# Side-chain swaps in a nanobody against a bacterial globin

The starting design was a 120-residue nanobody (VHH) set against a mostly helical face of a bacterial globin. All structures and binding effects described here were computed, not observed in experiments.

Target sequence: MTLPKAQYGQGDATYQAAGKFEGILKLVVAFYGYMDTLPEAQHIRAMHPKDLELSIDKLACFLSGWMGGPRLYREKYGVIAIPSAHSHLNIGSAERDAWLMCMEKALADQDYSTDLQGYLLKQLAVPAERCRNLD

Starting nanobody: EVQLVESGGGVVQPGGSLRLSCAASGFTLSEYPMYWYRQAAGIERELIAAIAPSGVTYYVDSVKGRFTISRDNSENTMYLQMNSLRAEDTGLYYCATILRVGGGPKPTYWGQGTLVTVSS

Predicted structure:
């Protein structure tokens, strides 16, 4: 069942529309697949370990809570402040944009409505910008 | 058109191994994320493993270290190598992918499944 756009961001509605944790995992696997291959993502890929399995699990767990689902990141990995967790990295506009490009392509790979894709991309631009620390 | 056909299931003792195959037709398997699911009797299918086009893999904790996804692009086939099998691994195993066939959301395509029975 696909929820109307006006309900996204209320309770766990976004989490349910994304397909719960399983759907989020599928999204994140696709996302890191694009980061691994797109030339524009070369710099952000280099900021990650060679083996992306932990990165996939961390992002999927974070997105669960972020979308109003279970706070899996807190349960498994502890509390995180996203800007300070990235403060040691050189994240400029090109890196933010590459991150969002990977996410846009991954969203398009999923069984998601265009309304859900647009909502998620718009909302994820906020934490992506908050990680930017260079002009 | 788009088809996924699983094979390689069977009966095996605990601790044994099986290799499942997922033969794809109607699309190039290596261009899309591919997934393995399993379904035990009376419960919903669960995602257990995934592989991205780049070769990036993910496994749920219950199978990590025991199961391995691989692909043979020349045969347009994905595999799941299952080692150290346990009774709780018994179930119907499906491969799946998501493809756009037209406008709107991309539907999920499923195979018909292959049965794995782990019994002592």
């Amino acid at each position: 069942m696909t929820l109307p756009k006006a309900q996204y961001g209320q309770g766990d509605a976004t989490y349910q529309a994304a397909g719960k944790f399983e759907g989020i995992l599928k999204l994140v696997v696709a996302f890191y697949g694009y980061m691994d291959t797109l030339p524009e993502a070369q710099h952000i890929r280099a900021m990650h370990p060679k083996d992306l399995e932990l990165s996939i699990d961390k992002l999927a767990c974070f997105l669960s809570g972020w979308m109003g689902g279970p706070r899996l990141y807190r349960e498994k990995y502890g509390v995180i402040a996203i800007p300070s967790a990235h403060s040691h990295l050189n994240i400029g506009s090109a890196e933010r944009d590459a991150w969002l490009m990977c996410m846009e392509k991954a969203l398009a790979d999923q069984d998601y409505s265009t309304d859900l894709q647009g909502y998620l991309l718009k909302q994820l631009a906020v934490p992506a910008e908050r990680c930017r620390n260079l002009d | 058109e788009v088809q996924l056909v699983e094979s390689g299931g069977g009966v095996v003792q605990p601790g044994g191994s099986l290799r499942l195959s997922c033969a794809a037709s109607g699309f190039t398997l290596s261009e899309y994320p591919m997934y393995w699911y399993r379904q035990a009797a009376g419960i919903e299918r669960e995602l257990i493993a995934a592989i991205a086009p780049s070769g990036v893999t993910y496994y749920v904790d219950s199978v990590k270290g025991r199961f391995t996804i691989s692909r043979d692009n020349s045969e347009n086939t994905m595999y799941l190598q299952m080692n150290s099998l346990r009774a709780e691994d018994t179930g119907l195993y499906y491969c799946a992918t998501i493809l756009r066939v037209g406008g709107g959301p991309k539907p999920t395509y499923w195979g018909q499944g292959t049965l794995v029975t782990v019994s002592s």

Residues are numbered sequentially along each chain, without an antibody numbering scheme.

In CDR2, Y58 lay against target L25, I56 and D57 and hydrogen-bonded to D57. Binder V56 met target D36 and L52, binder S54 hydrogen-bonded to that same D36, and binder A50 touched target V29. Y35 of CDR1 rested on target K26.

From the framework, Y37 hydrogen-bonded to target E22 and K26, L47 covered target E22 and L25, and D61 and K64 formed salt bridges with target K76 and E53, respectively. In CDR3, I98 met target Q110, P105 met target D111 and Y112, and K106 bonded to the backbone of target A108 and paired with target D109.

## Y35D and P105F

Given Y35D in CDR1 and P105F in CDR3, the mutant was expected to fall far short of the starting design in binding the target. It could not be placed reliably, so its contacts were unknown. One swap removed the ring on target K26, and the other put a bulky ring in place of a rigid proline beside target D111 and Y112. This mutant could not separate their effects, and neither was kept.

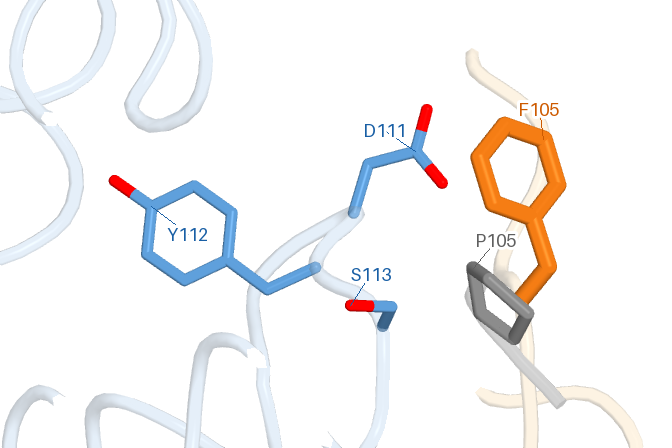
P105F beside target D111, Y112 and S113, with the old side chain in gray, the new one in orange and target residues in blue. Only one of the repeated predictions is pictured each time, with dashes for its possible hydrogen bonds; the text counts only contacts that most of the models share.

## I98H

On a quick computational pass, I98H seemed to hurt binding. The CDR3 isoleucine had leaned on target Q110, and the mutant had no trustworthy placement. A flat, polar ring may suit that spot less well than a branched hydrocarbon. The starting design remained the current lead.

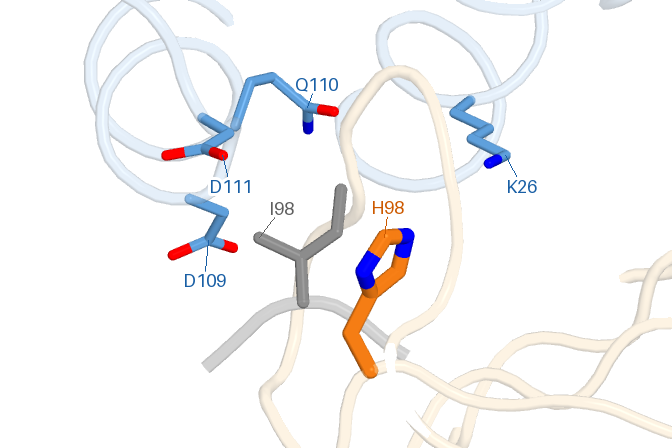
I98H with target K26, D109, Q110 and D111.

## I51V

Introduced into the current lead, I51V produced a predicted gain in binding. The CDR2 isoleucine had made no lasting target contact, and valine, one carbon smaller, only grazed target V29, which hardly explained the gain. The swap was carried forward.

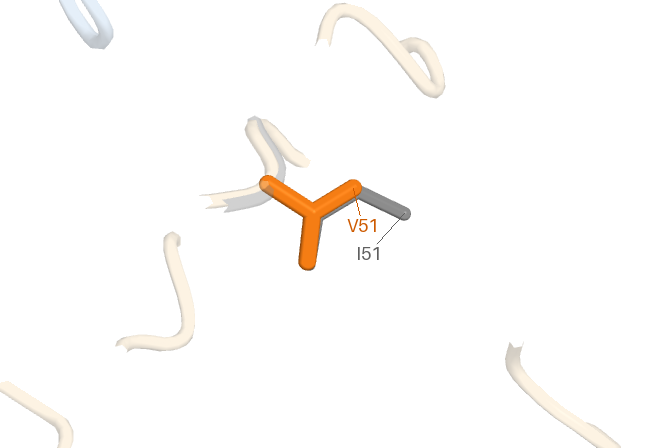
I51V, with no target residue close enough to draw.

## T57K

Given T57K, the mutant was expected to surpass the current lead in binding. Both side chains at this CDR2 position merely brushed target E53 and I56. A positive charge might suit the acidic surroundings, but no new salt bridge appeared to support that idea. T57K joined I51V in the lead.

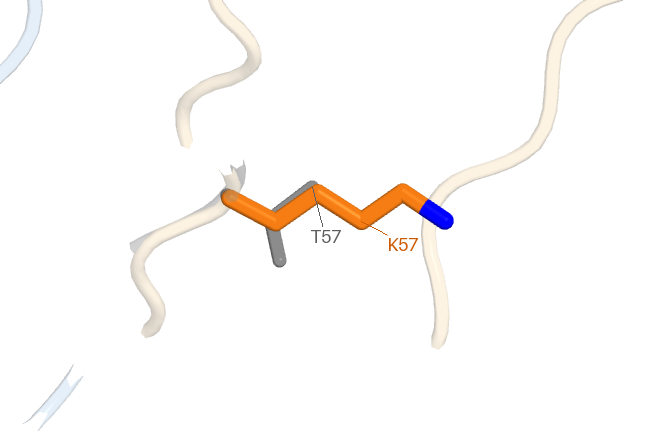
T57K, with no target residue near enough to show.

## V51I and K106R

A quick pass on V51I with K106R predicted much weaker binding. Binder position 51 had no consistent target contact with either residue. In CDR3, arginine kept the hydrogen bond to the backbone of target A108, added one to that of D109 and reached Q110, but lost lysine's salt bridge with D109. Either swap could have been responsible, and both were dropped.

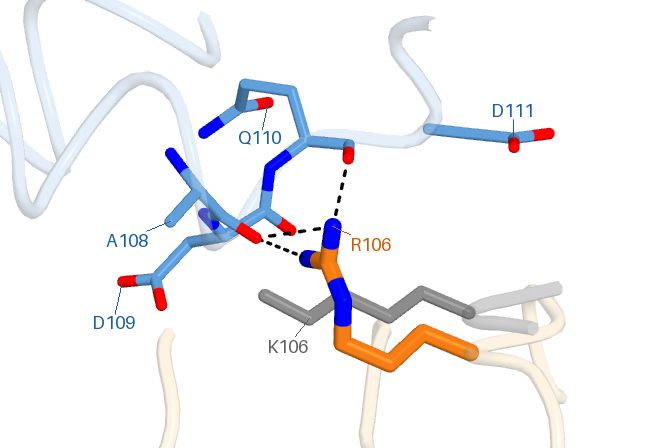
K106R with target A108, D109, Q110 and D111.

## P53A

Introduced into the current lead, P53A produced no net change in modelled binding. Neither residue at this CDR2 position engaged the target steadily, and the loop apparently did not need proline's rigidity. The lead kept its proline.

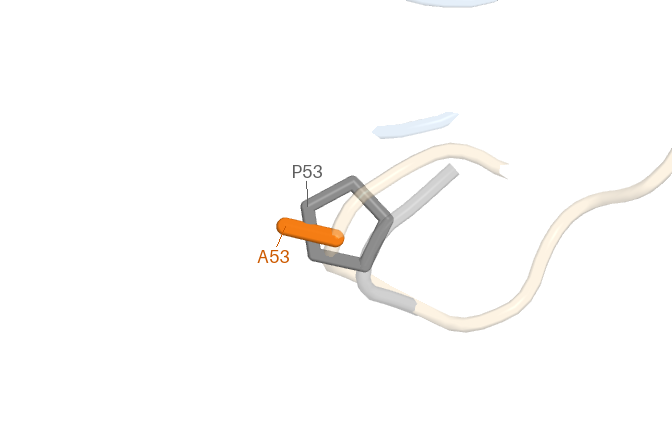
P53A, with no target residue within drawing range.

## V51I

Given V51I alone, the mutant was expected to bind far more weakly than the current lead. Neither side chain held a target contact, but the backbone hydrogen bond between binder Y59 and target E53 disappeared, perhaps through a small shift of CDR2 in this sequence. Valine stayed. This reversion was enough for a large loss, so the earlier double mutant could not be counted against K106R.

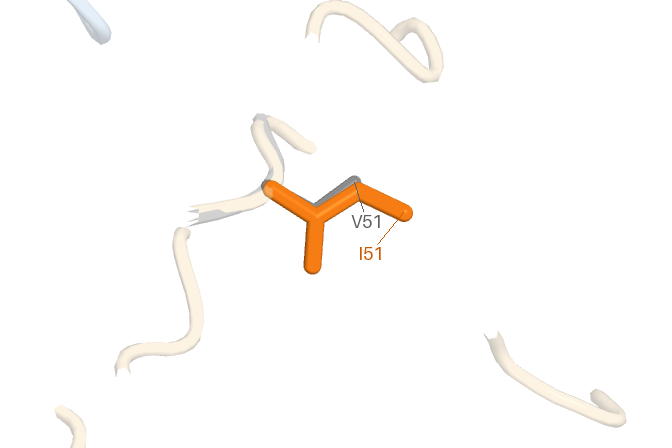
V51I, with no target residue close enough to appear.

## Y58V

On a quick computational pass, Y58V seemed to hurt binding badly. The CDR2 tyrosine had spanned target L25, I56 and D57 while hydrogen-bonding to D57. Valine has neither that reach nor a hydroxyl, which plausibly explained why the mutant found no dependable position. It was discarded.

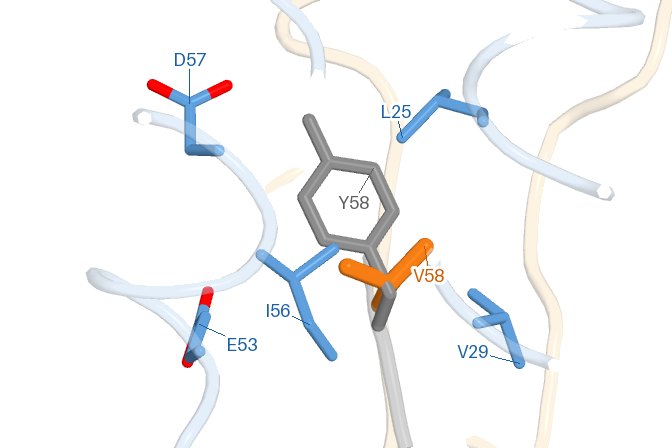
Y58V with target L25, V29, E53, I56 and D57.

## Y35D

Introduced alone into the current lead, Y35D produced a large loss in predicted binding. Aspartate could in principle pair with target K26, but no reliable complex emerged. The CDR1 tyrosine's broad contact with the long lysine side chain probably mattered more than an opposite charge, and tyrosine was retained.

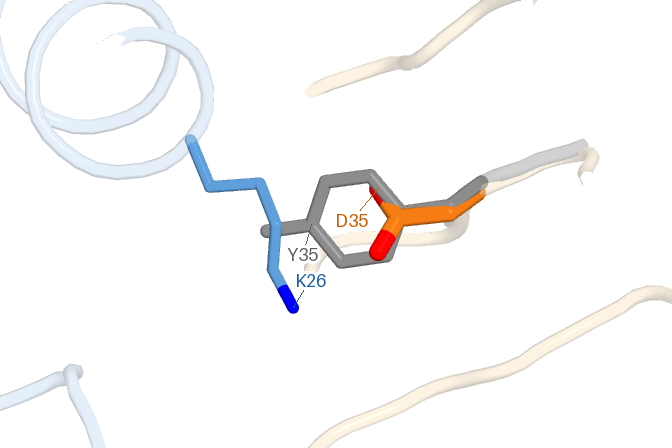
Y35D beside target K26.

## T28I and Y59P

Given T28I and Y59P, the mutant was expected to bind better than the current lead. Position 28 in CDR1 had no regular target contact before or after. In CDR2, proline rested against target E53, replacing the tyrosine's backbone hydrogen bond to it.

Elsewhere, binder K64 stopped lying against target E53, binder K106 lost its packing and salt bridge with target D109, and binder D61 came near the like-charged target D57. These mostly unfavorable-looking changes did not explain the gain, and neither swap could be credited alone. Both were carried forward.

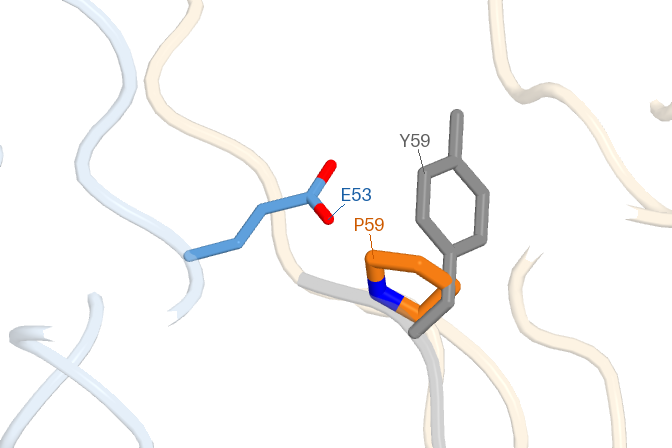
Y59P beside target E53.

## P33N

A quick pass on P33N predicted stronger binding. The CDR1 proline had made no persistent contact, whereas asparagine hydrogen-bonded to target D109. Its amide is a good donor for an acidic partner, and the new bond was a likely source of the gain. The swap entered the lead.

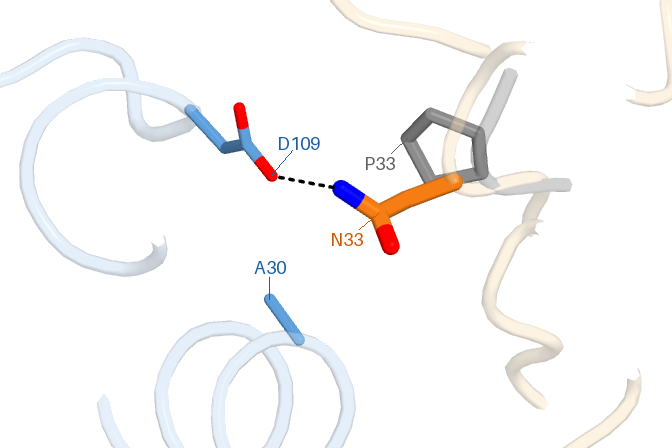
P33N with target A30 and D109.

## P59Y

Introduced into the current lead, the reversion P59Y left computed binding about the same. The backbone hydrogen bond to target E53 returned, as did binder K64's packing there, and binder D61 no longer sat close to target D57. Binder Y58 and I98 gained contacts with target V29 and D111, respectively, while binder A52 lost touch with V29. Proline thus looked dispensable in this background, though the lead kept it.

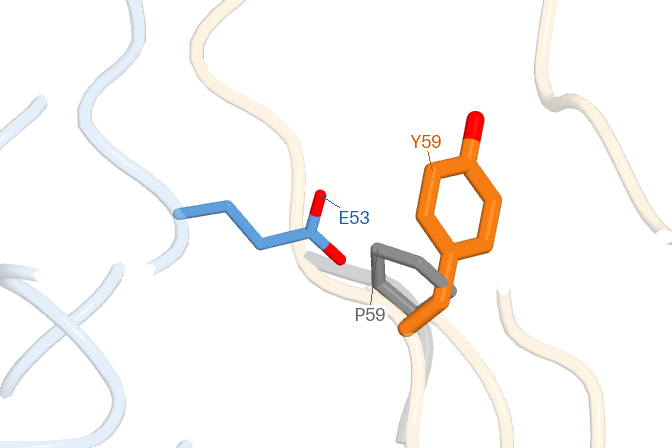
P59Y beside target E53.

## K57A

Given K57A, the mutant was expected to roughly equal the current lead in binding. Alanine skimmed target E53 and I56 just as lysine had. Positive charge was apparently unnecessary here, so the earlier T57K gain may have owed more to removing threonine. Lysine stayed.

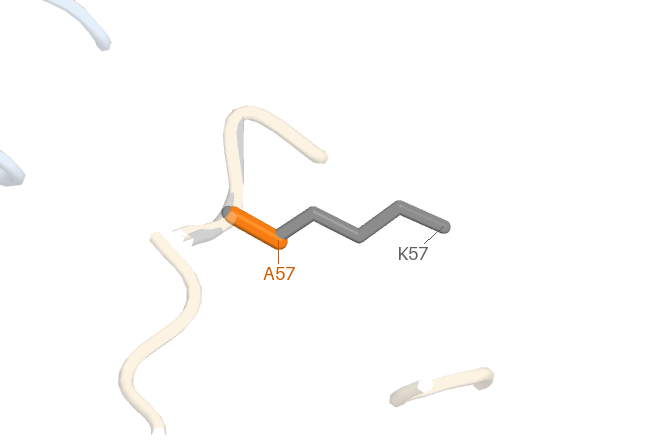
K57A, with no target residue near enough to draw.

## I98R

On a quick computational pass, I98R seemed to hurt binding. Where isoleucine had simply rested on target Q110, arginine hydrogen-bonded to the backbone of target D109 and Q110 and lay against D111 in a salt bridge. However, binder K106 lost its bond to target A108, and binder A52 its contact with target V29. Together with I98H, this suggested that the site preferred a compact nonpolar side chain, and isoleucine was kept.

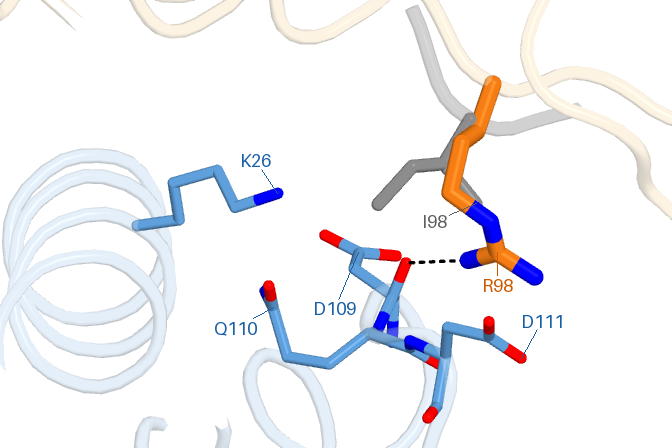
I98R with target K26, D109, Q110 and D111.

## V51I in the lead carrying T28I, P33N and Y59P

Introduced into this lead, V51I produced no net change in predicted binding. Both residues lightly touched target V29. Binder I98 picked up target D111, while binder A52 lost target V29. The contrast with the earlier large loss suggested that the effect depended on the surrounding sequence, possibly because binder P59 had no backbone hydrogen bond to lose. Valine remained.

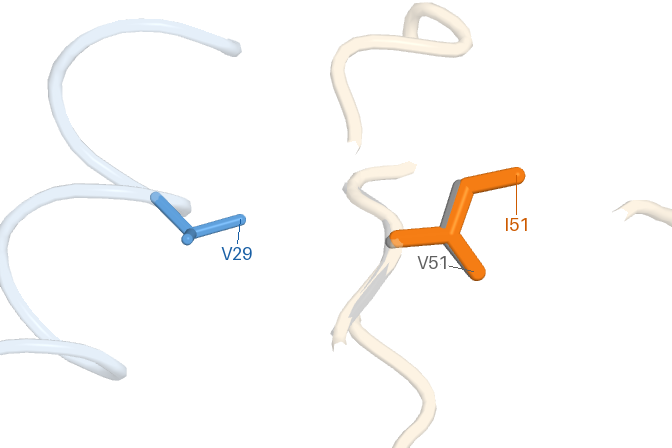
V51I beside target V29.

## Y58L and I98H

Given Y58L and I98H, the mutant was expected to fall far below the current lead in binding. Its placement was uncertain. Leucine removed the ring lying across target L25, E53, I56 and D57, along with its hydroxyl, and histidine replaced the isoleucine at target Q110. The loss agreed with earlier swaps at both positions but could not be divided between them. Neither was adopted.

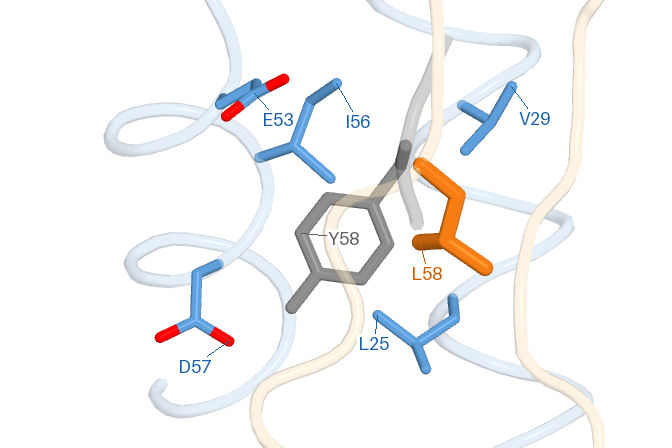
Y58L with target L25, V29, E53, I56 and D57.

## V56Y

A quick pass on V56Y predicted a severe drop in binding. The CDR2 valine had nestled among target Y32, G33, D36 and L52, and the mutant gave no credible arrangement. Glycine lets a small side chain approach a helix closely, and tyrosine was probably too large for that space. The lead was unchanged.

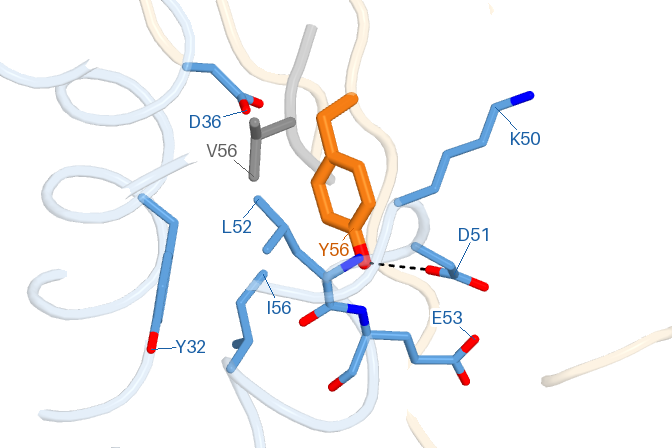
V56Y with target Y32, D36, L52, E53 and I56 among the residues drawn.

## V51L

Introduced into the current lead, V51L made no appreciable difference to modelled binding. Leucine gave up valine's faint contact with target V29, which also lost binder A52 and gained binder Y58. This background seemed to tolerate all three aliphatic residues tried, and valine was kept.

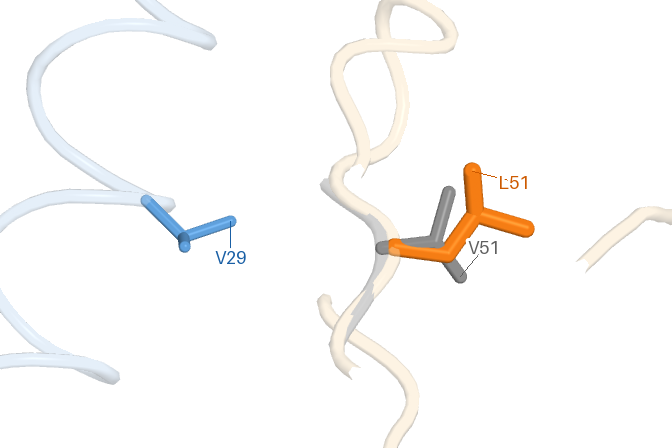
V51L beside target V29.

## The final design

The best design overall was the lead established by P33N, carrying T28I, P33N, I51V, T57K and Y59P. It was predicted to bind far better than the starting design, and its interface was modelled with confidence.

Final nanobody: EVQLVESGGGVVQPGGSLRLSCAASGFILSEYNMYWYRQAAGIERELIAAVAPSGVKYPVDSVKGRFTISRDNSENTMYLQMNSLRAEDTGLYYCATILRVGGGPKPTYWGQGTLVTVSS

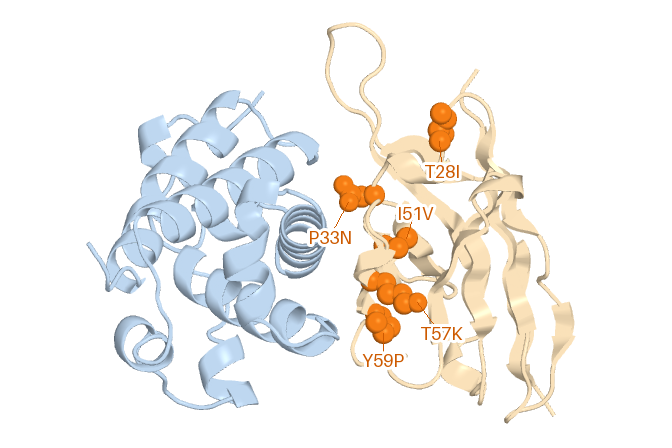
The whole final complex, with the target in pale blue, the binder in pale orange and side chains that differ from the start as orange spheres.

## What this target wants from a binder

The predictions favored a close fit of CDR2 against the target's helices. That meant tyrosine at binder position 58, covering target L25 and I56 and hydrogen-bonding to D57, and a small nonpolar residue such as valine at binder position 56, beside target G33 and L52. In CDR1 they favored tyrosine at 35 against target K26, and a hydrogen-bond donor such as asparagine at 33 for target D109. In CDR3, isoleucine at 98 suited target Q110 better than histidine or arginine did.

Binder Y37, L47, A50, A52, S54, D61 and K106 also contacted the target in the final model, but none was swapped on its own, so their preferences remained open. Binder positions 51, 53, 57 and 59 each tolerated some change, although valine was the safest choice at 51 across backgrounds.

The predictions argued against replacing the binder's tyrosines at 35 and 58 with short side chains, putting a bulky ring at 56, or placing a larger polar residue at 98. They also gave little support to choosing residues by charge alone: aspartate beside target K26 and arginine beside target D111 both weakened predicted binding.